# A minibinder for a bacterial Cache domain protein

The starting design was a 74-residue minibinder that met its target, a bacterial single Cache domain-containing protein, with two strands, their neighboring loops and one face of its second helix.

Target sequence: MNKPLGSAHPVQSGLICCTLVAFTLLWPTTATRADEMPDYEHQSIRAIVELVNAAAAAIETQGEAVFPDFRIEGSRWFQGDRYLFVWDLEGNRQVYPPDLEHERQNLLDLQDIGGKPIGRMFVRTARDGDGQGWVHYQWNRPHDPQPVWKSTYITRATAPDGTTYLVGSGLYQPPMEKAFLVQEVRAAASLLEKQGRAAFERLRDKRDRFFFHDTYVFVTSDSGIELVNPAFPAIEGRNLWDARDMDGTYIVRNYITLAREQGSGWVHYLWPRPGMPERPARKTTYVQQVMVDGEPMIVGAGMYE

Starting binder: DQYLLFIQTNPDDPDDTAAFLVDPDESEEDAEDEARAFLRENVADDDDFSEFVLELFKRQFKRIQKKYREVKKK

Here is the predicted structure of the unmutated complex.
Amino acid sequence: MNKPLGSAHPVQSGLICCTLVAFTLLWPTTATRADEMPDYEHQSIRAIVELVNAAAAAIETQGEAVFPDFRIEGSRWFQGDRYLFVWDLEGNRQVYPPDLEHERQNLLDLQDIGGKPIGRMFVRTARDGDGQGWVHYQWNRPHDPQPVWKSTYITRATAPDGTTYLVGSGLYQPPMEKAFLVQEVRAAASLLEKQGRAAFERLRDKRDRFFFHDTYVFVTSDSGIELVNPAFPAIEGRNLWDARDMDGTYIVRNYITLAREQGSGWVHYLWPRPGMPERPARKTTYVQQVMVDGEPMIVGAGMYE
Amino acid sequence: DQYLLFIQTNPDDPDDTAAFLVDPDESEEDAEDEARAFLRENVADDDDFSEFVLELFKRQFKRIQKKYREVKKK
């Protein structure tokens, strides 16, 4: 059960004591992890989420006593490239079937080969919000030293003794999901609202969470000026309000208009993949309006095909 | 009409790009002259470099013109 949400953590507003008693009532929500699964398009992605949620439930029931089961190759928990890992929330790895000799390490400072701070990303995912989400990074398959892109689902699990863990499993060379884009755009929007334009430095950093594989977060002003584009920095500072794609579709005008009118939504246009500037492809992009230092902007991310 | 066009500006690094807003109703000569001026002002004044980028630009501009003329005829 996710304890931090809807529990004894009311929003403080500086009210007097009488109003605090009257206004600390929160409506608890209870839902199983399976009942709140997003509408993933790919069965392989659903299978990872189901595996991780089952492992979390096992930890919540049995605590550390279940960890040996996670290491048994051929079991439901460990089949080839599909395995679980478990950390405590201080970054101490507890379960890592691919390398039992080095299983127990503190990995808070772990980076992938591209420099992504994946150790901190795992822990933050488990600590923040409802304690679940996806992390995207480069990692090697068991017995193969060549890293590939991997998407890992992380969830928080509190053992009967009160110890809190994160448990995760990932899919190598995963298909892209709309849910991945929504997660990253919402994270970027939250960062922009909190830090203002100072957040641009992180969004431009390809080693951060906001750039992975051929996916990246971009930011556009309400007037059509591209403010952040780590894949195509040549368009930063350019006014793209009138720009059309190869099929004649307005790009930036369409998604600014959508975000202005609806707050968020999906648009479609032709745009090249990172590293392939001369080959526009069909892109499906999620955009969301965000307030940055009191100014409305649009933050978005897309996937190809 | 302004069509967005990306061109690789370094043959060894596809992440090095230039972006152009082109009008497919312009002649190829006028579009090339504008692209050359843009490259000299904003990218580099290197004859070999500029000719590499201009050859890619011409190829892509012709693609845009062809699609534009097909749509315009309908």

All structures and changes in binding described here were computed, and none was measured. Binder residues run from 1 to 74, and every residue numbered above 200 belongs to the target.

The binder's N-terminus lay along a target loop, where D1 formed a salt bridge with R244, Q2 and L4 made backbone hydrogen bonds to the same arginine, and Y3 rested across the loop. Further along the first strand, F6 sat among the nonpolar side chains of F232, I235, W271, P272 and P277. On the second strand, the backbone of A19 hydrogen-bonded to R238, and L21 touched A243. From the second helix, K67 reached over M246 to pair with D247.

## The strands and their loops

Step 1 made the replacement L21→F, and predicted binding was weaker. The leucine had rested against A243, whereas the larger ring lay against R238 and L240, and Q2 lost its packing with D242. The extra bulk may have shifted the binder on the target loop. The starting design remained the running best.

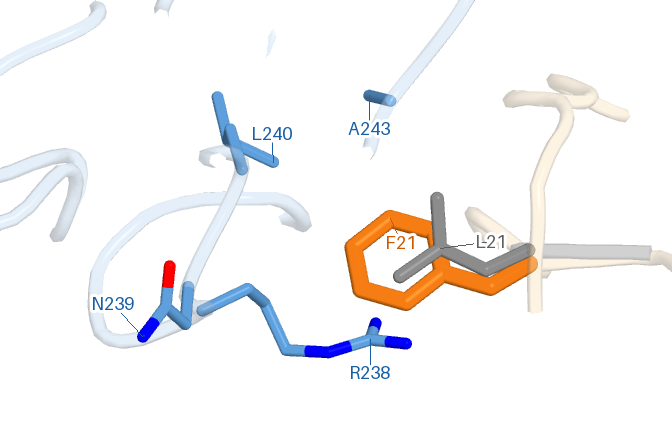
L21→F near target R238, N239, L240 and A243, with the old side chain in gray, the new one in orange and the target's residues in blue. In every panel, a dashed line is a polar contact in that particular model; the text counts only contacts that most of the models share.

Step 2 combined P14→H, L21→M and F38→P, for a large predicted loss. Beforehand, P14 had touched G275, L21 had touched A243 and F38 had grazed R238. The variant could not be placed reliably on the target, so there were no new contacts to compare. Proline lacks a backbone NH and may have disturbed the first helix at position 38, but its effect was not isolated.

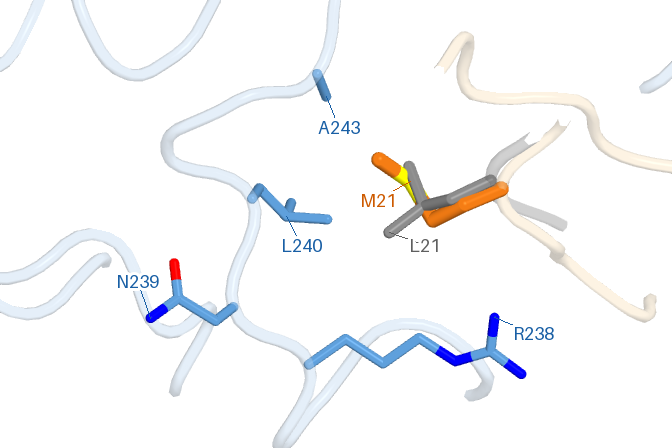
L21→M near target R238, N239, L240 and A243.

In step 3, D1→E, Q2→R and L4→I were disfavored by the calculation. These N-terminal positions all kept their contacts, including the salt bridge and backbone bonds to R244, but neighboring Y3 came away from M246. The contacts explained little beyond that, and the set was dropped.

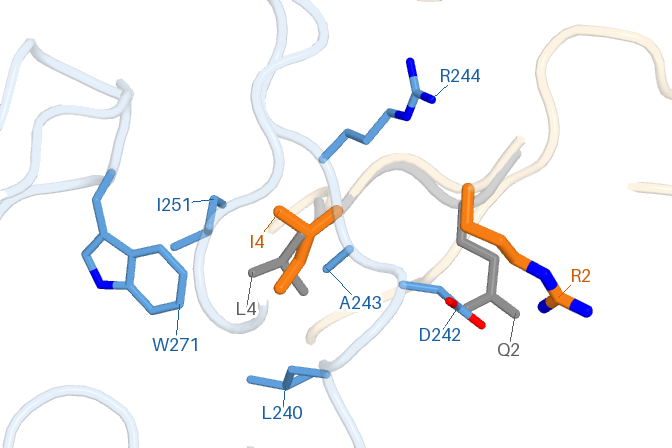
L4→I and Q2→R with target D242, A243, R244, I251 and W271.

Step 4 introduced D1→V, F6→Y and L21→I, and the modelled interface deteriorated sharply. No dependable bound arrangement emerged. Valine could not have kept the salt bridge to R244, and tyrosine would have brought a hydroxyl into the nonpolar pocket around F6. Either was a plausible cause, as was the altered branching at position 21.

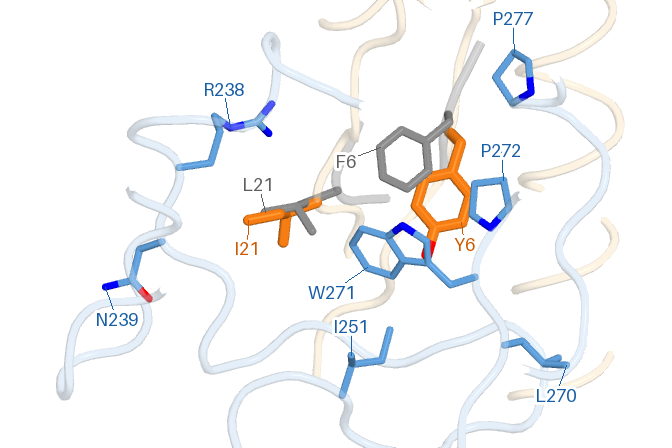
F6→Y and L21→I with target R238, N239, W271, P272 and P277.

Step 5, D15→Y, gave a predicted gain. In the loop between the strands, the aspartate had formed a salt bridge with K206, whereas the tyrosine lay against P274 and G275. Elsewhere, L21 gained contact with L240 and L56 drew back from E278. Aromatic rings fit well against proline and the exposed backbone of glycine, and this packing was probably worth more than a surface ion pair. The variant became the running best.

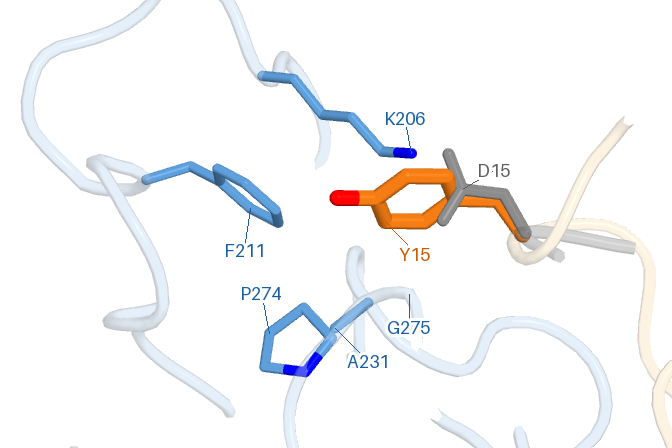
D15→Y with target K206, F211, P274 and G275.

With Q2→H, F6→L and L21→Q in step 6, predicted binding was much weaker. H2 preserved the glutamine's contacts, but the smaller L6 no longer reached I235, and Q21 exchanged packing against L240 for a hydrogen bond to the backbone of N239. Reduced nonpolar contact on both strands was a likely reason, although their shares could not be separated.

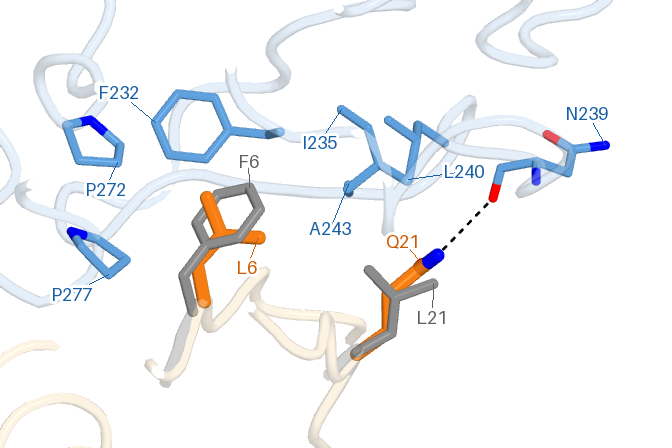
F6→L and L21→Q with target F232, I235, N239, L240 and P277.

## The second strand and the second helix

Step 7 brought together A19→S, L21→F and K67→F, which the calculation strongly disfavored. S19 added a hydrogen bond to R238, F21 touched both R238 and L240, and L4 and Y15 found additional packing. However, F67 kept only the contact with M246 and gave up the salt bridge to D247, while L4 lost its backbone bond to R244 and Y3 left G248. The added contacts apparently did not compensate for those lost.

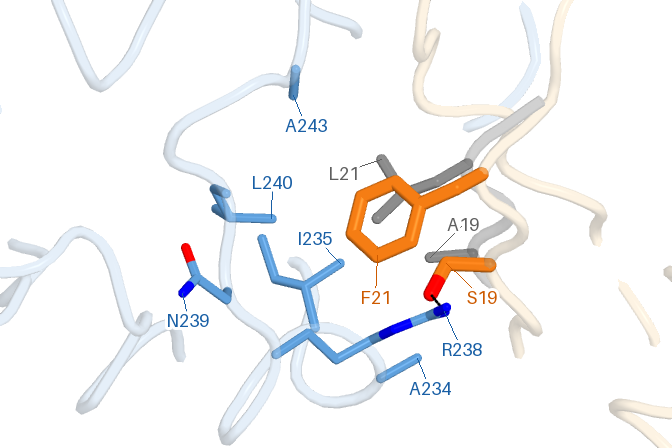
L21→F and A19→S with target A234, I235, R238 and L240.

A19→M, Q60→K and K67→R, in step 8, produced a large predicted loss. M19 kept its backbone bond and pressed against I235, R238 and L240. K60 formed a salt bridge and a hydrogen bond with E278, which Q60 only brushed in the running best, and R67 retained the lysine's partners. These richer contacts did not explain the result. One possibility was that position 19, held close to the target by its backbone bond, had little room for more than alanine.

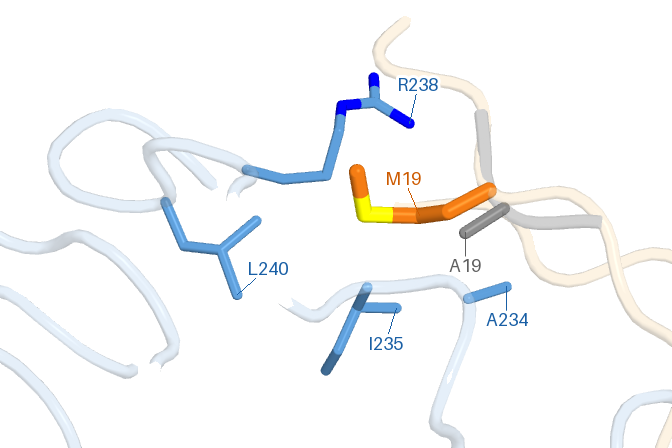
A19→M with target A234, I235, R238 and L240.

Step 9 made I7→V, Q60→L and K67→R, and the modelled interface improved. Position 7 stayed at the fringe of E278, L60 now packed against that glutamate, and R67 held both M246 and D247. Leucine may have suited the nonpolar stem of E278, but no single replacement could be credited, and K67→R had also been part of step 8. All three passed into the running best alongside Y15.

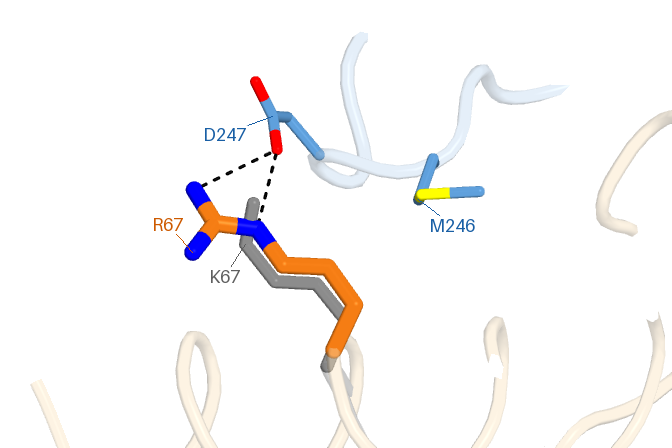
K67→R with target M246 and D247.

Step 10 applied L21→F alone to this new background, and the result was a predicted loss. The ring kept the leucine's contact with L240 and added R238. Phenylalanine had now been disfavored in isolation on two backgrounds, suggesting that this patch suited the shape of leucine better than a broad, rigid ring. L21 was retained.

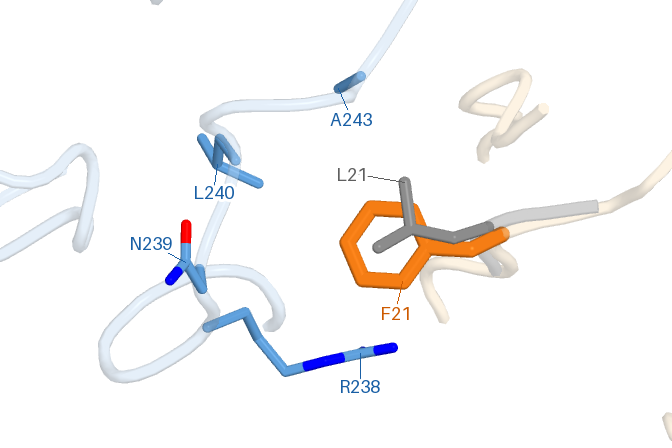
L21→F beside target R238, N239, L240 and A243.

## The helices and the nonpolar pocket

In step 11, V53→A, I64→L and V71→M made predicted binding stronger. All lay in the second helix, where position 53 had no lasting target contact before or after. L64 settled against M246, which isoleucine had only skimmed, while Y3 left that methionine. M71 lay against D247 as valine had. A closer fit around M246 may have helped, as may the exchange of β-branched residues for ones that form helices more readily. The three were carried forward together.

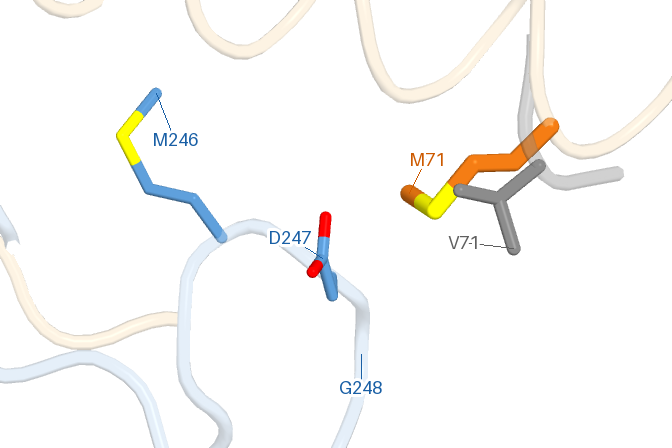
V71→M with target M246, D247 and G248.

Step 12 tried D1→W, F6→Y and L56→K, and the modelled interface deteriorated greatly. W1 lost the salt bridge to R244 and found no stable partner, K56 gained a salt bridge to E278, and L21 separated from L240 and A243. Y6 touched the same pocket residues as phenylalanine, although burying its hydroxyl may have carried a cost. As in step 4, that possibility could not be disentangled from removal of the charge at position 1.

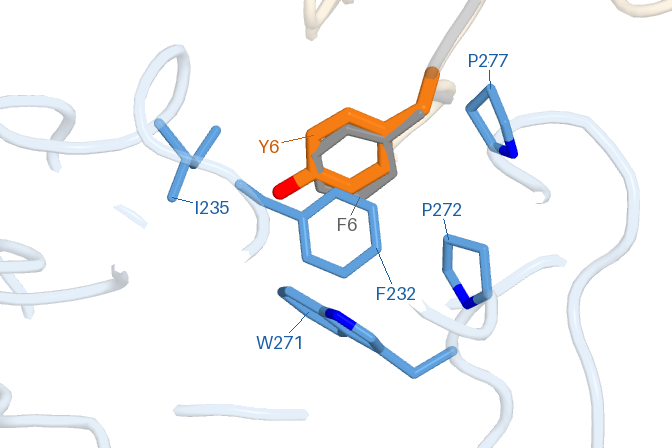
F6→Y among target F232, I235, W271, P272 and P277.

E34→V, N42→Q and E51→Q, in step 13, left predicted binding essentially unchanged. None of these helical positions held a persistent contact with the target in either form, which was consistent with their lack of effect. They were not kept.

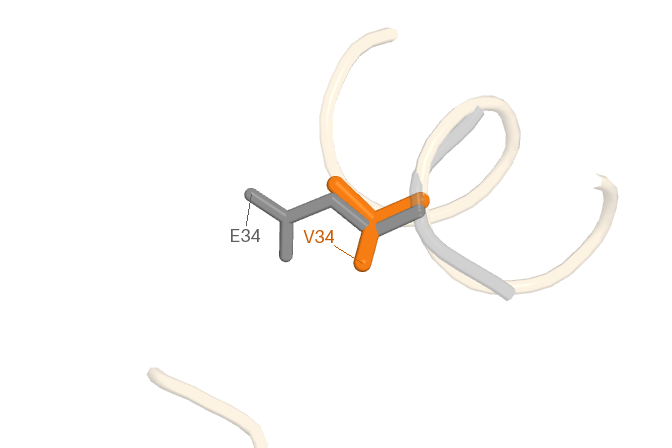
E34→V, with no target residue near enough to be drawn.

## Around the target's R244–G248 loop

Step 14 combined Q2→D, Y3→L and M71→H and was disfavored by the calculation. D2 kept its backbone bond but stopped packing against D242. Tyrosine had covered R244, D245 and G248, whereas L3 reached only R244. H71 added a hydrogen bond to the backbone of D247. Meanwhile, D1 traded its salt bridge for packing against R244 and a hydrogen bond to Y250, and came close to the like-charged D242. Thinner coverage of the loop and charge repulsion were both plausible causes.

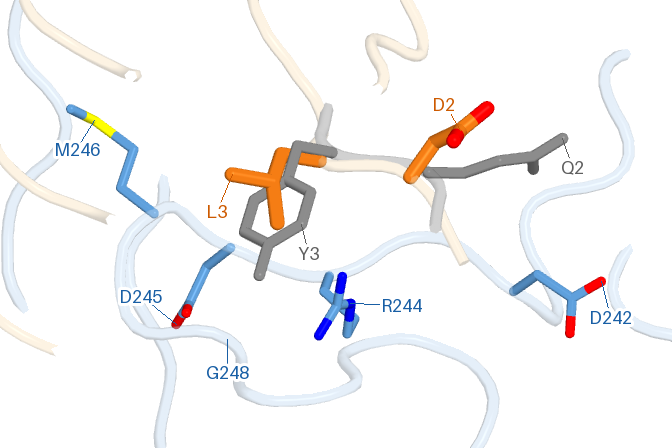
Y3→L and Q2→D with target D242, R244, D245, M246 and G248.

Step 15, comprising E26→L, L56→A and R63→K, brought no appreciable predicted change. Position 26 lay off the interface, and position 56 stayed at the margin of E278. R63 had rested on M246 and hydrogen-bonded to the backbone of E278, whereas K63 only grazed M246. A new salt bridge from the binder's R59 to E278 may have made up the difference. The running best stayed as it was.

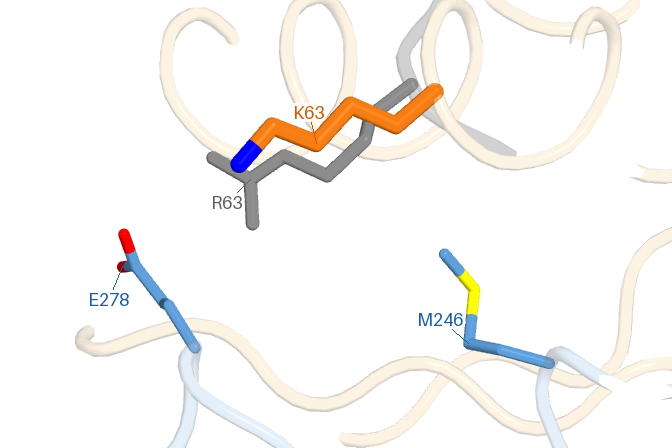
R63→K with target M246 and E278.

After L4→V, V7→I and R67→E in step 16, predicted binding was weaker. The shorter V4 lost both the contact with W271 and the backbone bond to R244, and position 7 lost its faint touch on the target. E67 forfeited the salt bridge to D247 and scarcely reached M246. Other contacts rearranged, with A19 gaining packing and Q8 losing its bond to E278. A loosened first strand and the charge reversal could each have contributed.

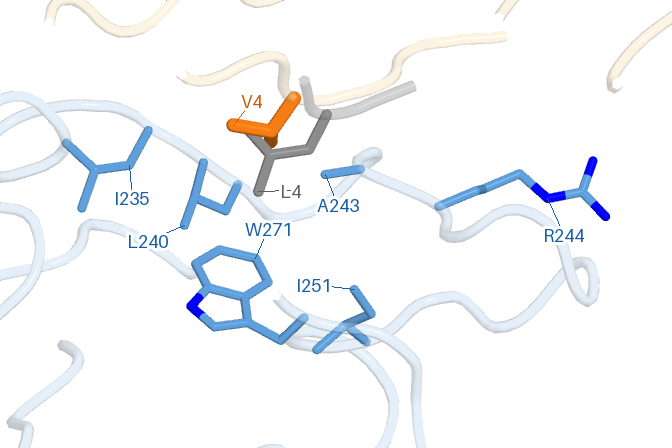
L4→V with target I235, L240, A243, R244 and W271.

Step 17 made Q2→N, F6→S and R67→Y, at a large predicted loss. N2 behaved like the glutamine, but S6 touched only P277, leaving F232, I235, W271 and P272 without their aromatic partner. Y67 stayed on M246 and offered D247 a hydrogen bond in place of a salt bridge, while R63 lost its bond to E278. Emptying the pocket was a likely contributor, though it was not tested alone.

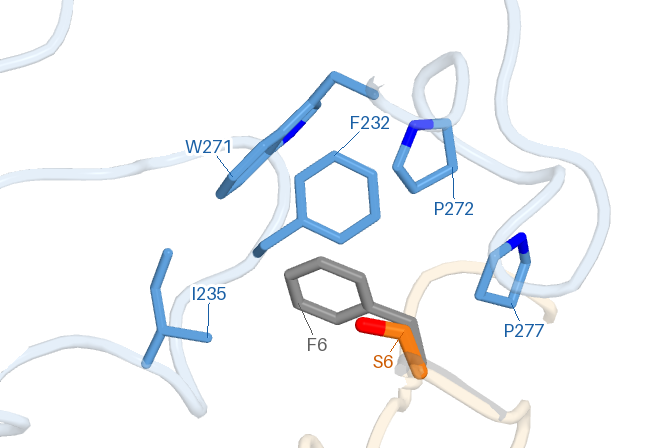
F6→S among target F232, I235, W271, P272 and P277.

## The whole interface

The best design overall was the one reached in step 11, carrying I7→V, D15→Y, V53→A, Q60→L, I64→L, K67→R and V71→M. Its interface was modelled with confidence, and its predicted binding was much stronger than that of the starting design.

Final binder: DQYLLFVQTNPDDPYDTAAFLVDPDESEEDAEDEARAFLRENVADDDDFSEFALELFKRLFKRLQKRYREMKKK

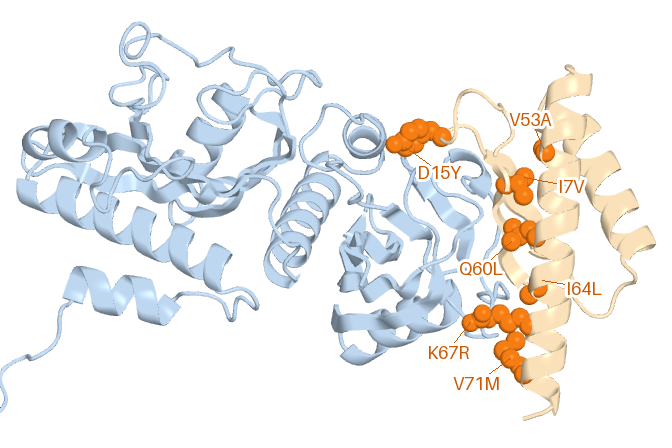
The final complex, with the target in pale blue, the binder in pale orange and the side chains that differ from the start as orange spheres.

The predictions favored a binder that followed the target's R244 loop with an acidic residue at position 1, backbone hydrogen bonds at positions 2 and 4, a broad tyrosine at 3 and a leucine at 4 reaching W271. They favored phenylalanine at 6 in the nonpolar pocket, tyrosine at 15 against P274 and G275, a small alanine at 19 and leucine at 21. On the second helix, they favored nonpolar side chains at 60, 64 and 71, with a long, positively charged one at 67 to cover M246 and pair with D247.

The calculation disfavored phenylalanine at 21, as well as combinations that put a smaller or more polar residue at 6, enlarged 19, shortened 3 or 4, or removed the complementary charge at 1 or 67. Only the preferences at 15 and 21 rested on single replacements, and the others were inferred from groups. Added contacts alone did not ensure a predicted gain, and the favored designs all kept the pocket filled and the bonds to R244 and D247 intact.